An aspartate on a loop between two strands marks this site on a replication factor A C-terminal domain-containing protein from rosids. Beside it, the strands offer a partly hydrophobic surface to a 64-residue minibinder. The structures and binding effects described here come from prediction, and none has been measured.

Target: MDNSDNPTTIMCTVLAIDHSNLFYRACSLCERTLPDTPNSQCGFCNNFNHSSSKRFFRLLVSIAVDTKVLNVICFDRAARILFGCSADEFFDFAKIHPFASANAGKALEGEMFKMALSKPKNGNAQHLRAVSILPLRTGFQPAIETLKELYGVRASS

Starting binder: NEEEIEEIMEILMRVRYKLIKIYIELRENGSDSDVEKELEEVLSALFKLIQKVFDEIDEEEKED

Structure prediction before any mutation:
Amino acid sequence: MDNSDNPTTIMCTVLAIDHSNLFYRACSLCERTLPDTPNSQCGFCNNFNHSSSKRFFRLLVSIAVDTKVLNVICFDRAARILFGCSADEFFDFAKIHPFASANAGKALEGEMFKMALSKPKNGNAQHLRAVSILPLRTGFQPAIETLKELYGVRASS
Amino acid sequence: NEEEIEEIMEILMRVRYKLIKIYIELRENGSDSDVEKELEEVLSALFKLIQKVFDEIDEEEKED
């Protein structure tokens, strides 16, 4: 086995996030992916009455590395750096605030990061994975905080 | 001084982002003009400058 699995760290700018497809559902116990249908059960855990699910982020992000554009996949751990919250928290936020998903993507456009990119484990996947993300600005604000300001969540007076 | 460096970084990132958007639009129109190449050189120079500024910030934090 060679060293082809080592991540490559690059500096990049976020150009866009596909905000129409931010999440997938998974079993709370075994974390296997579940169908999108509500109340679907985990076929492995075989537990209908206590079928707990949770959402994980799965983001398709367009980035610029110098002058080259590419798409990368950010799974939950990396995506939480960008969004500042869990996928379930964002889902609940988006239910009551119109255009929250689009505005979250817009809030991240233009921000620069160091990203560690790795090849997908299965050769059929099209996109590199962003396995770690570090903001370049110390004043970086995750998307959820920008959205709270936009929708007035902090202002009670 | 440290706040000044962070402000410089923000300005560099913002200017470069605007130029990236212009560059992408030019390329999508299929132009291989001299303007596209000049912009590419400017973007790459800004990229390297941002990297140098970031490296200076990172080195200062580690020397303490």
């Amino acid at each position: 086995m060679d060293n082809s699995d080592n991540p490559t760290t690059i500096m990049c700018t976020v150009l866009a996030i596909d905000h129409s497809n931010l999440f997938y559902r998974a079993c709370s116990l075994c974390e296997r992916t579940l169908p999108d249908t509500p109340n679907s059960q985990c076929g492995f855990c075989n537990n209908f009455n206590h079928s707990s699910s949770k959402r994980f982020f799965r983001l398709l992000v367009s980035i610029a590395v110098d002058t080259k554009v590419l798409n990368v996949i950010c799974f939950d751990r990396a995506a939480r750096i960008l969004f500042g919250c869990s996928a379930d928290e964002f889902f609940d936020f988006a239910k009551i605030h119109p255009f929250a998903s689009a505005n979250a993507g817009k809030a991240l456009e233009g921000e620069m990061f160091k990203m560690a990119l790795s090849k997908p484990k299965n050769g059929n996947a099209q996109h590199l994975r962003a396995v770690s993300i570090l903001p370049l600005r110390t004043g970086f604000q995750p998307a959820i905080e920008t959205l709270k300001e936009l929708y007035g969540v902090r202002a009670s007076s | 001084n440290e706040e000044e460096i962070e402000e410089i970084m923000e300005i560099l990132m913002r200017v470069r982002y605007k130029l990236i958007k212009i560059y992408i639009e030019l390329r999508e129109n299929g132009s291989d003009s001299d303007v596209e190449k000049e912009l590419e050189e400017v973007l790459s120079a800004l990229f390297k400058l941002i990297q140098k500024v970031f490296d200076e910030i990172d080195e200062e934090e580690k020397e303490d």

The aspartate is the target's Asp66. The starting binder meets it with Arg16 from helix 1 and with Ser44 and Phe47 from helix 2. These helices also cover the target's Met11, Leu15 and Met112 and reach Arg137 on another loop. Each design is made from, and compared with, the best one so far, called the template.

## Methionine at position 47

With Phe47→Met in helix 2, the binder is predicted to bind worse. The phenylalanine lies against the target's Met11 and Asp66, whereas methionine touches Met112 instead. Asp66 also loses its packing with the binder's Arg16 and its hydrogen bond with Ser44. A broad, rigid ring may support this corner better than a flexible chain does, and Phe47 stays.

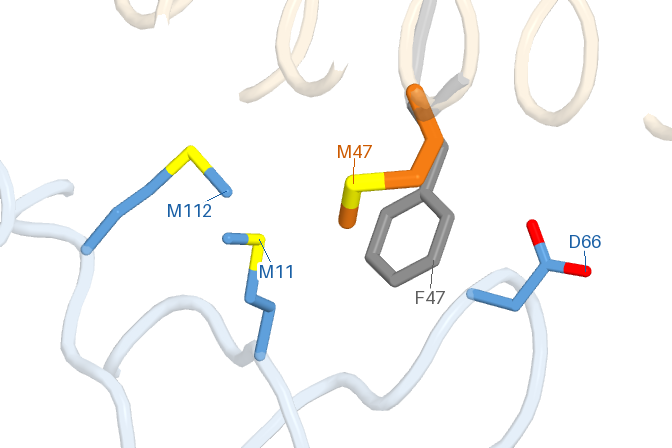
Phe47→Met near the target's Met11, Asp66 and Met112, with the old side chain gray, the new one orange and target residues blue. The close-ups each come from a single predicted structure, whose polar contacts are dashed; the text goes by what most predictions agree on, which may be fewer bonds.

## Methionine at position 16

Arg16→Met, in helix 1, is expected to give a stronger binder. Arginine makes a salt bridge with the target's Asp66 and a hydrogen bond to its backbone, while methionine only grazes Asp66 and Thr13. Elsewhere, the binder's Met13 trades the target's Glu111 for Leu136, Ile20 reaches Thr13, and Phe47 reaches Val65. Burying charges costs them their hydration, so the salt bridge may be worth less than this new packing. The design becomes the template.

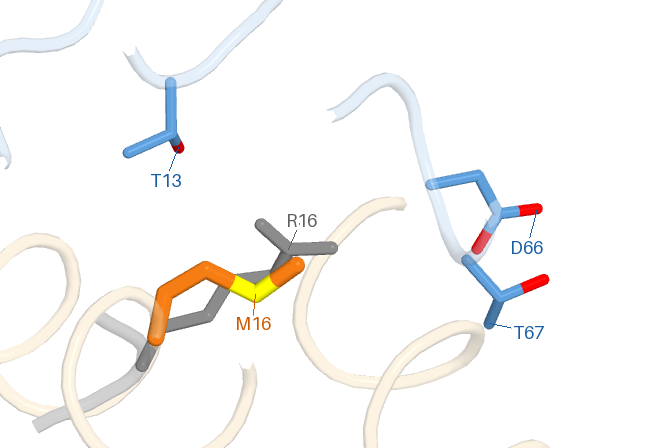
Arg16→Met beside the target's Thr13, Asp66 and Thr67.

## Tyrosine at position 54

Phe54→Tyr leaves predicted binding about the same. Either ring rests on the target's Lys114 and Leu136, although the binder's Met13 loses touch with Leu136. The added hydroxyl seems to find no useful partner from its place on helix 2, and the template keeps phenylalanine.

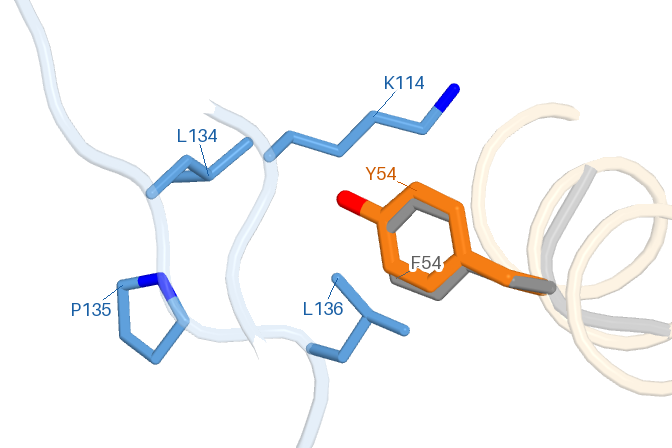
Phe54→Tyr with the target's Lys114, Leu134, Pro135 and Leu136.

## Methionine at position 51

The design carrying Gln51→Met is predicted to bind far worse. Both side chains pack from helix 2 against the target's Met11, but the binder's Ile50 now loses Met11, Phe47 loses Val65, and Met13 loses Leu136. The more hydrophobic residue may disturb how its neighbors sit, though the contacts hardly explain so large a drop. Gln51 is retained.

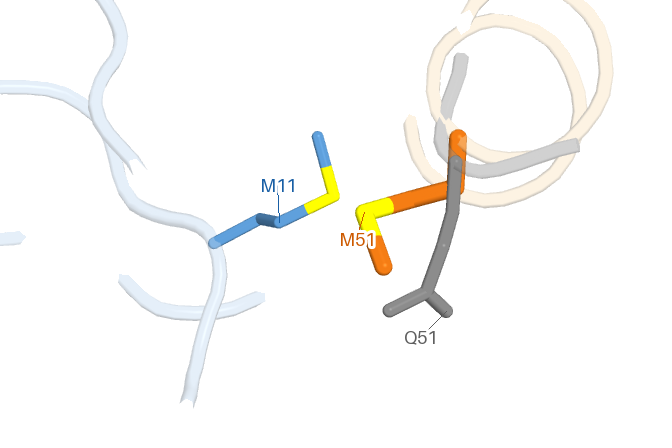
Gln51→Met next to the target's Met11.

## Aspartate at position 17

Tyr17→Asp is expected to make a much weaker binder. Tyrosine spreads from helix 1 across the target's Thr13, Leu15, Glu109 and Gly110; with aspartate, the complex cannot be modelled reliably. Plausibly, the edit both removes a wide packing surface and brings a negative charge near Glu109. It is dropped.

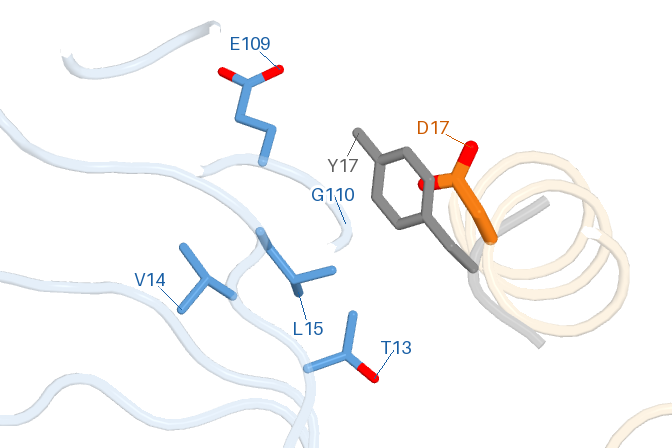
Tyr17→Asp, laid onto the template's pose, with the target's Thr13, Leu15, Glu109 and Gly110.

## Serine at position 43

After Leu43→Ser in helix 2, the design is predicted to bind better. Leucine packs against the target's Thr67, which serine scarcely reaches. The binder's Ile20 shifts from the target's Thr13 and Ala64 onto Thr67, Met16 gains Met112, and Ile24 gains Leu15, while Glu6 loses its hydrogen bond to Thr138. Less bulk beside the loop may let helix 1 settle more favorably. This design is the new template.

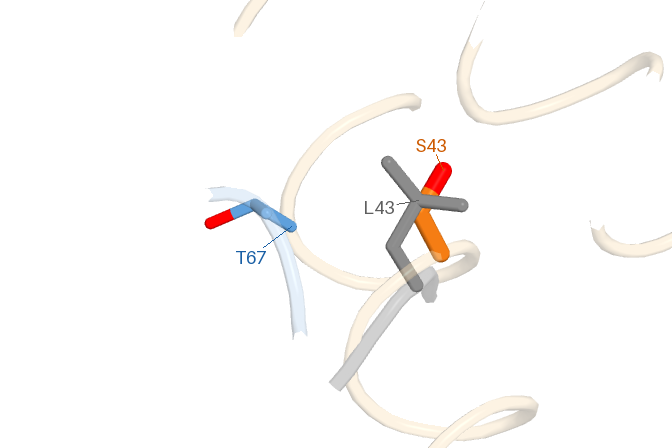
Leu43→Ser beside the target's Thr67.

## Serine at position 13

A weaker binder is expected from Met13→Ser. Methionine extends from helix 1 to the target's Met112, Leu136 and Arg137, and serine keeps only Met112. Among other shifts, the binder's Glu6 gains a salt bridge with Arg137 and Asp58 loses one with Lys114. A short polar group probably leaves this patch underfilled, so methionine remains.

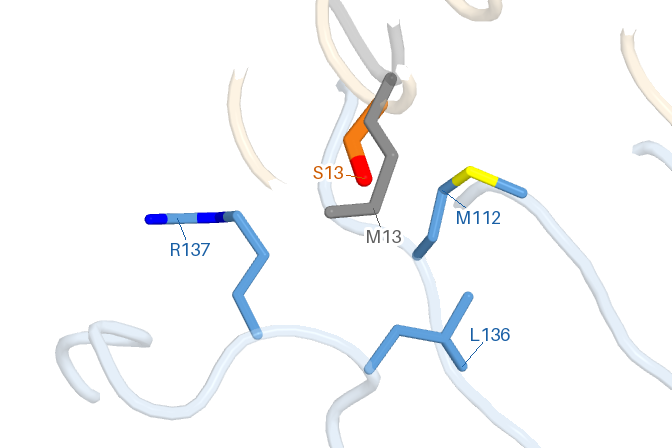
Met13→Ser with the target's Met112, Leu136 and Arg137.

## Aspartate at position 10

Shortening an acid on helix 1, Glu10→Asp, makes little difference to predicted binding. The template's glutamate packs against the target's Arg137, and aspartate does so while adding a salt bridge. That pairing brings no evident gain, perhaps because water competes for both charges. Glu10 is kept.

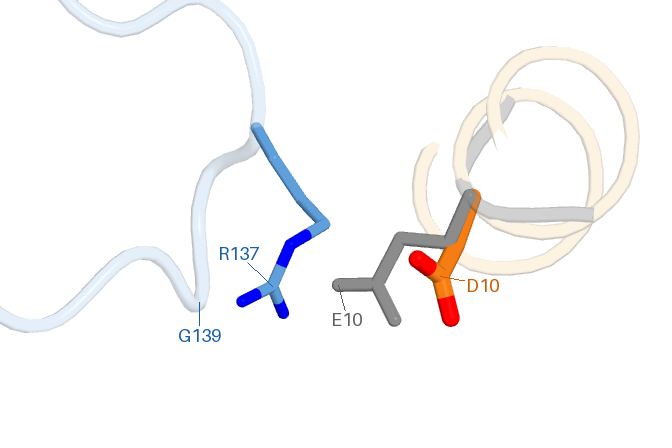
Glu10→Asp near the target's Arg137 and Gly139.

## Phenylalanine at position 9

With Met9→Phe in helix 1, the design is predicted to bind far worse. Methionine has no lasting contact with the target, whereas the ring lands on its Leu136. The binder's Met13 swaps Leu136 for Glu111, Glu6 leaves Thr138, and Ile20 moves from Thr67 to Leu15 and Ala64. The ring may crowd an already occupied patch and displace the helix. The edit is discarded.

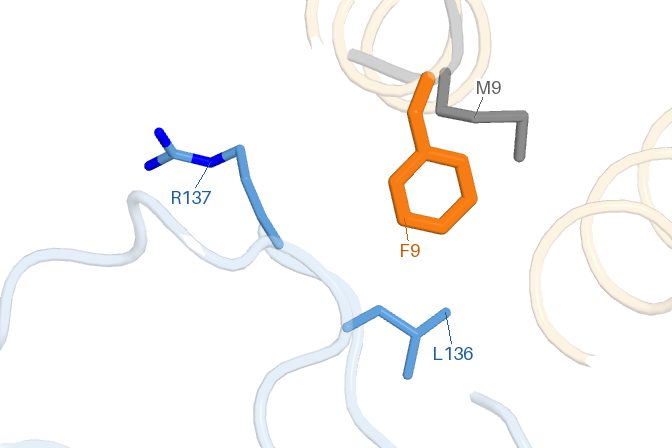
Met9→Phe with the target's Leu136 and Arg137.

## Asparagine at position 63

Glu63→Asn is predicted to bind about as well as the template. The position lies in the binder's C-terminal tail, where neither residue holds a contact with the target. Removing a charge here appears to matter little, and the edit is not carried forward.

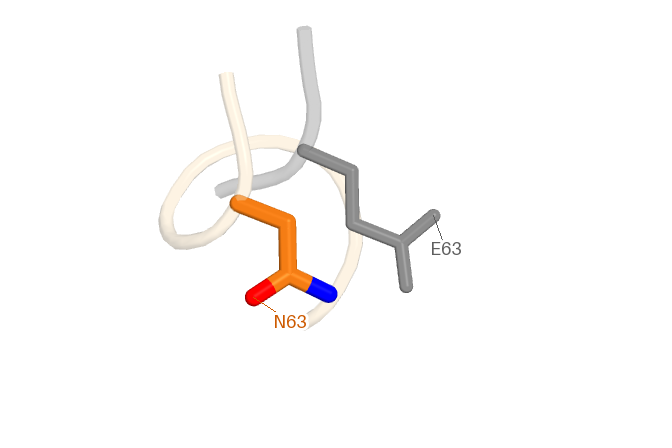
Glu63→Asn, with no target residue close enough to be drawn.

## Leucine at position 5

For Ile5→Leu, early in helix 1, predicted binding is essentially unchanged, and Ile5 stays. Neither isomer engages the target steadily. Still, contacts shift elsewhere: the binder's Met13, Ile20 and Ile24 let go of the target's Leu136, Thr67 and Leu15, respectively, while Glu6, Met13 and Met16 make new contacts. Such rearrangements can evidently come at no cost, so they are weak explanations on their own.

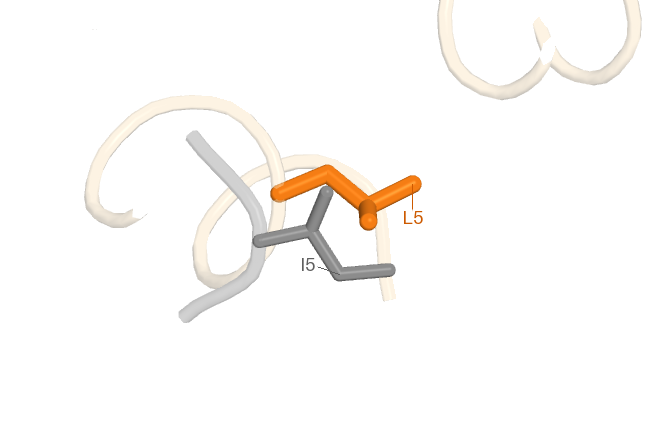
Ile5→Leu, with no target residue near enough to show.

## Leucine at position 47

Phe47→Leu is expected to yield a weaker binder. Leucine keeps the ring's contacts with the target's Met11 and Asp66 but misses Val65, and contacts along helix 1 reshuffle. Together with the methionine result, this suggests that hydrophobicity alone is insufficient and that the ring's size and flat shape count. The template keeps Phe47.

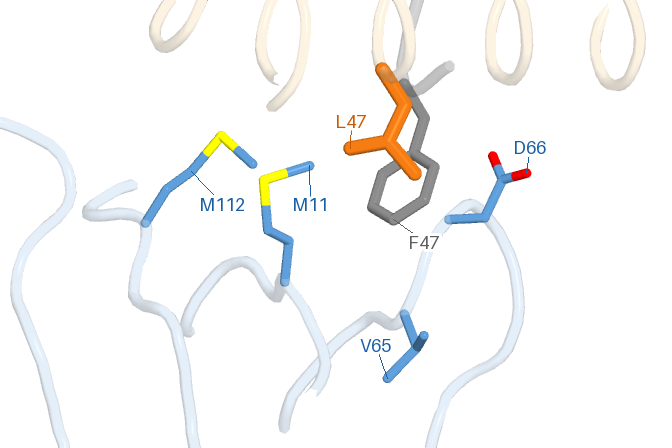
Phe47→Leu among the target's Met11, Val65, Asp66 and Met112.

## Valine at position 44

The Ser44→Val design is predicted to bind worse. From helix 2, the serine hydroxyl forms a hydrogen bond with the target's Asp66. Valine has no such donor and only brushes that residue. Replacing the aspartate's polar partner with a branched hydrocarbon is the likely cost, and serine is retained.

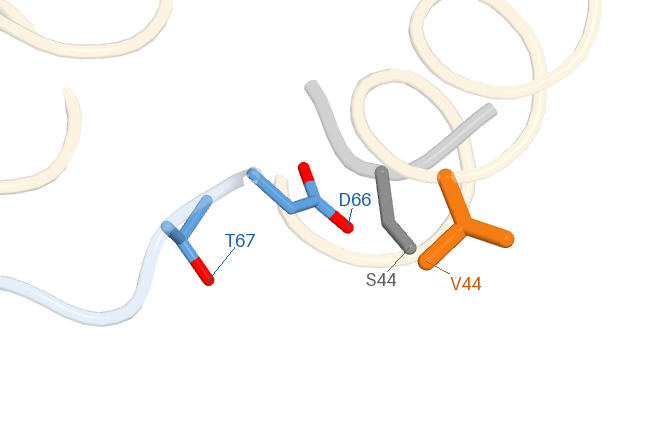
Ser44→Val beside the target's Asp66 and Thr67.

## Proline at position 50

Ile50→Pro is expected to be a far weaker binder. Isoleucine packs against the target's Met11 and Met112, while the proline design has no dependable modelled pose. Proline lacks the backbone amide hydrogen that a helix needs, so it may distort helix 2 as well as remove packing. The edit is set aside.

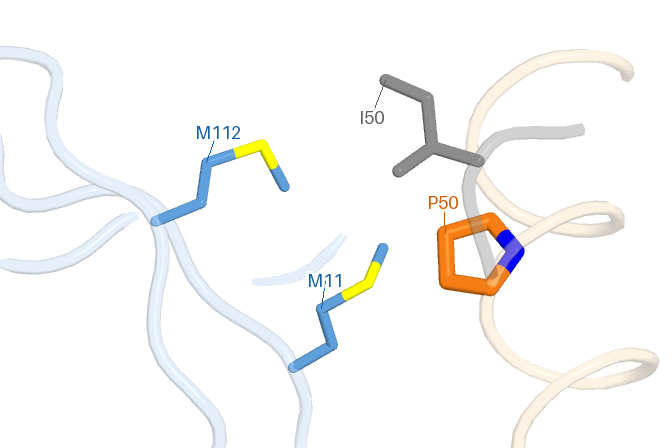
Ile50→Pro, placed on the template's pose, with the target's Met11 and Met112.

## Lysine at position 10

With its charge reversed by Glu10→Lys, the binder is predicted to bind worse. Lysine still packs against the target's Arg137, but now puts like charges close together. The binder's Glu6 leaves Thr138 for a salt bridge with Arg137 and a hydrogen bond to the Gly139 backbone, apparently without making up the loss. Since aspartate is tolerated, charge seems to matter more here than length. Glu10 stays.

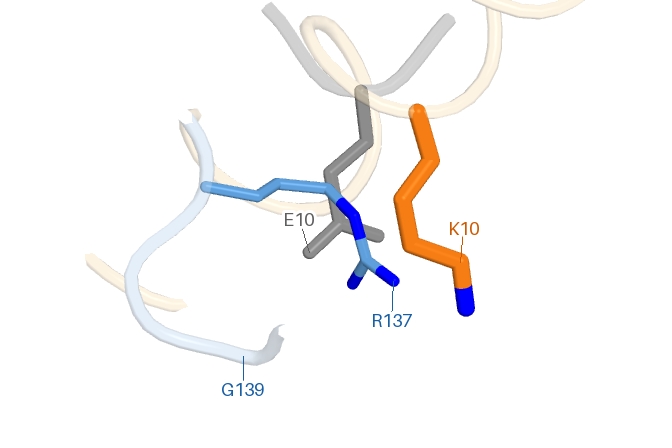
Glu10→Lys near the target's Arg137 and Gly139.

## Histidine at position 27

Arg27→His has no clear effect on predicted binding. The arginine, late in helix 1, only skims the target's Thr67, and histidine makes no persistent contact. There is probably little to lose at this margin of the interface, and the template is unchanged.

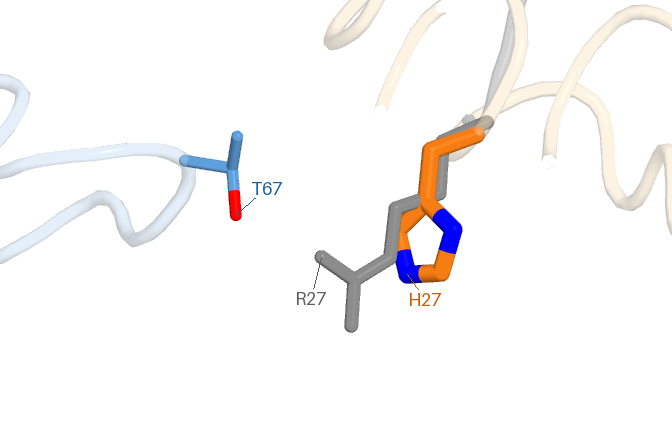
Arg27→His near the target's Thr67.

## Leucine at position 17

The design with Tyr17→Leu is predicted to bind much worse. Leucine still touches the target's Leu15, Glu109 and Gly110 but loses Thr13. Among other changes, the binder's Met13 and Met16 lose Leu136 and Met112, respectively. As both an acid and a hydrophobic residue fare badly, the breadth of tyrosine probably matters, though its ring and hydroxyl are not tested separately. Tyr17 remains.

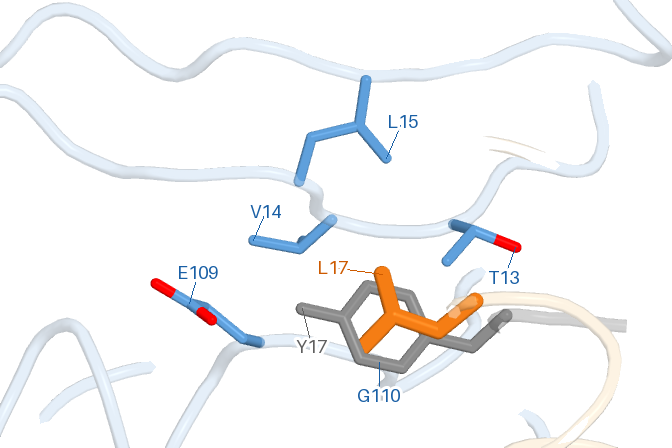
Tyr17→Leu over the target's Thr13, Leu15, Glu109 and Gly110.

## Leucine at position 20

Ile20→Leu is predicted to bind on a par with the template. Isoleucine leans from helix 1 onto the target's Thr67, while leucine turns to Thr13, Leu15 and Ala64. The two ways of packing seem interchangeable, and the edit is not adopted.

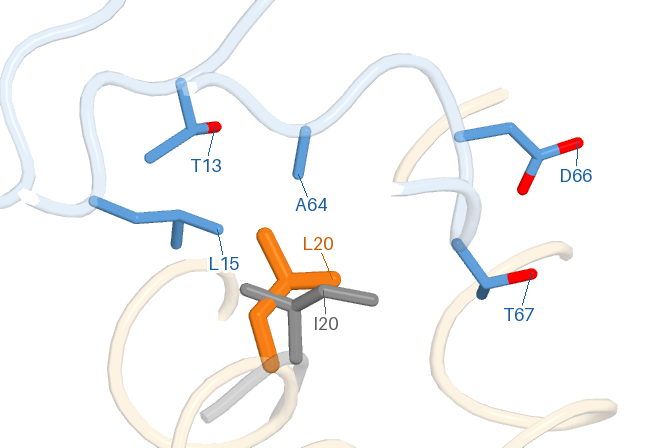
Ile20→Leu with the target's Thr13, Leu15, Ala64, Asp66 and Thr67.

## What the target asks of a binder

The best design carries Arg16→Met and Leu43→Ser. It has a confidently modelled interface and is expected to be a far stronger binder than the starting sequence.

Final binder: NEEEIEEIMEILMRVMYKLIKIYIELRENGSDSDVEKELEEVSSALFKLIQKVFDEIDEEEKED

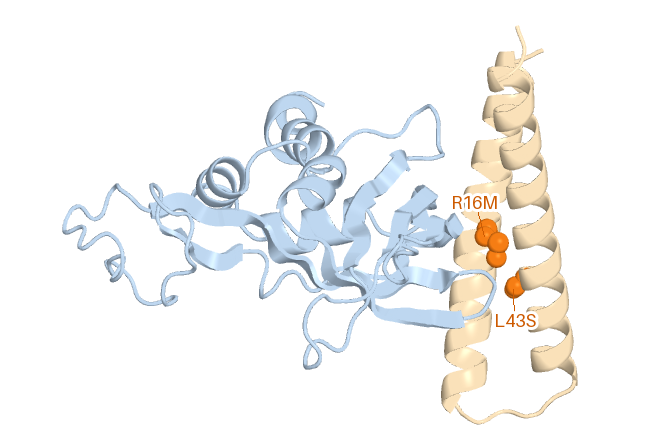
The whole final complex, with the target pale blue, the binder pale orange and the side chains that differ from the start as orange spheres.

The predictions favor aromatic residues at two binder positions: Tyr17 across the target's Thr13, Leu15, Glu109 and Gly110, and Phe47 against its Met11, Val65 and Asp66. They also favor the long Met13 over the target's Met112, Leu136 and Arg137, and the helix-compatible Ile50 on its Met11 and Met112. Binder position 20 accepts isoleucine or leucine, and position 54 phenylalanine or tyrosine.

Around the target's Asp66 and Thr67, the preferred binder residues are uncharged at positions 16, 43 and 44: methionine over arginine at 16, a small serine at 43, and a hydrogen-bonding serine at 44. Facing the target's Arg137, either acid serves at binder position 10.

The changes to avoid, on these predictions, are smaller side chains at binder positions 13, 17 and 47, phenylalanine at 9, a positive charge at 10, valine at 44, proline at 50 and methionine in place of Gln51.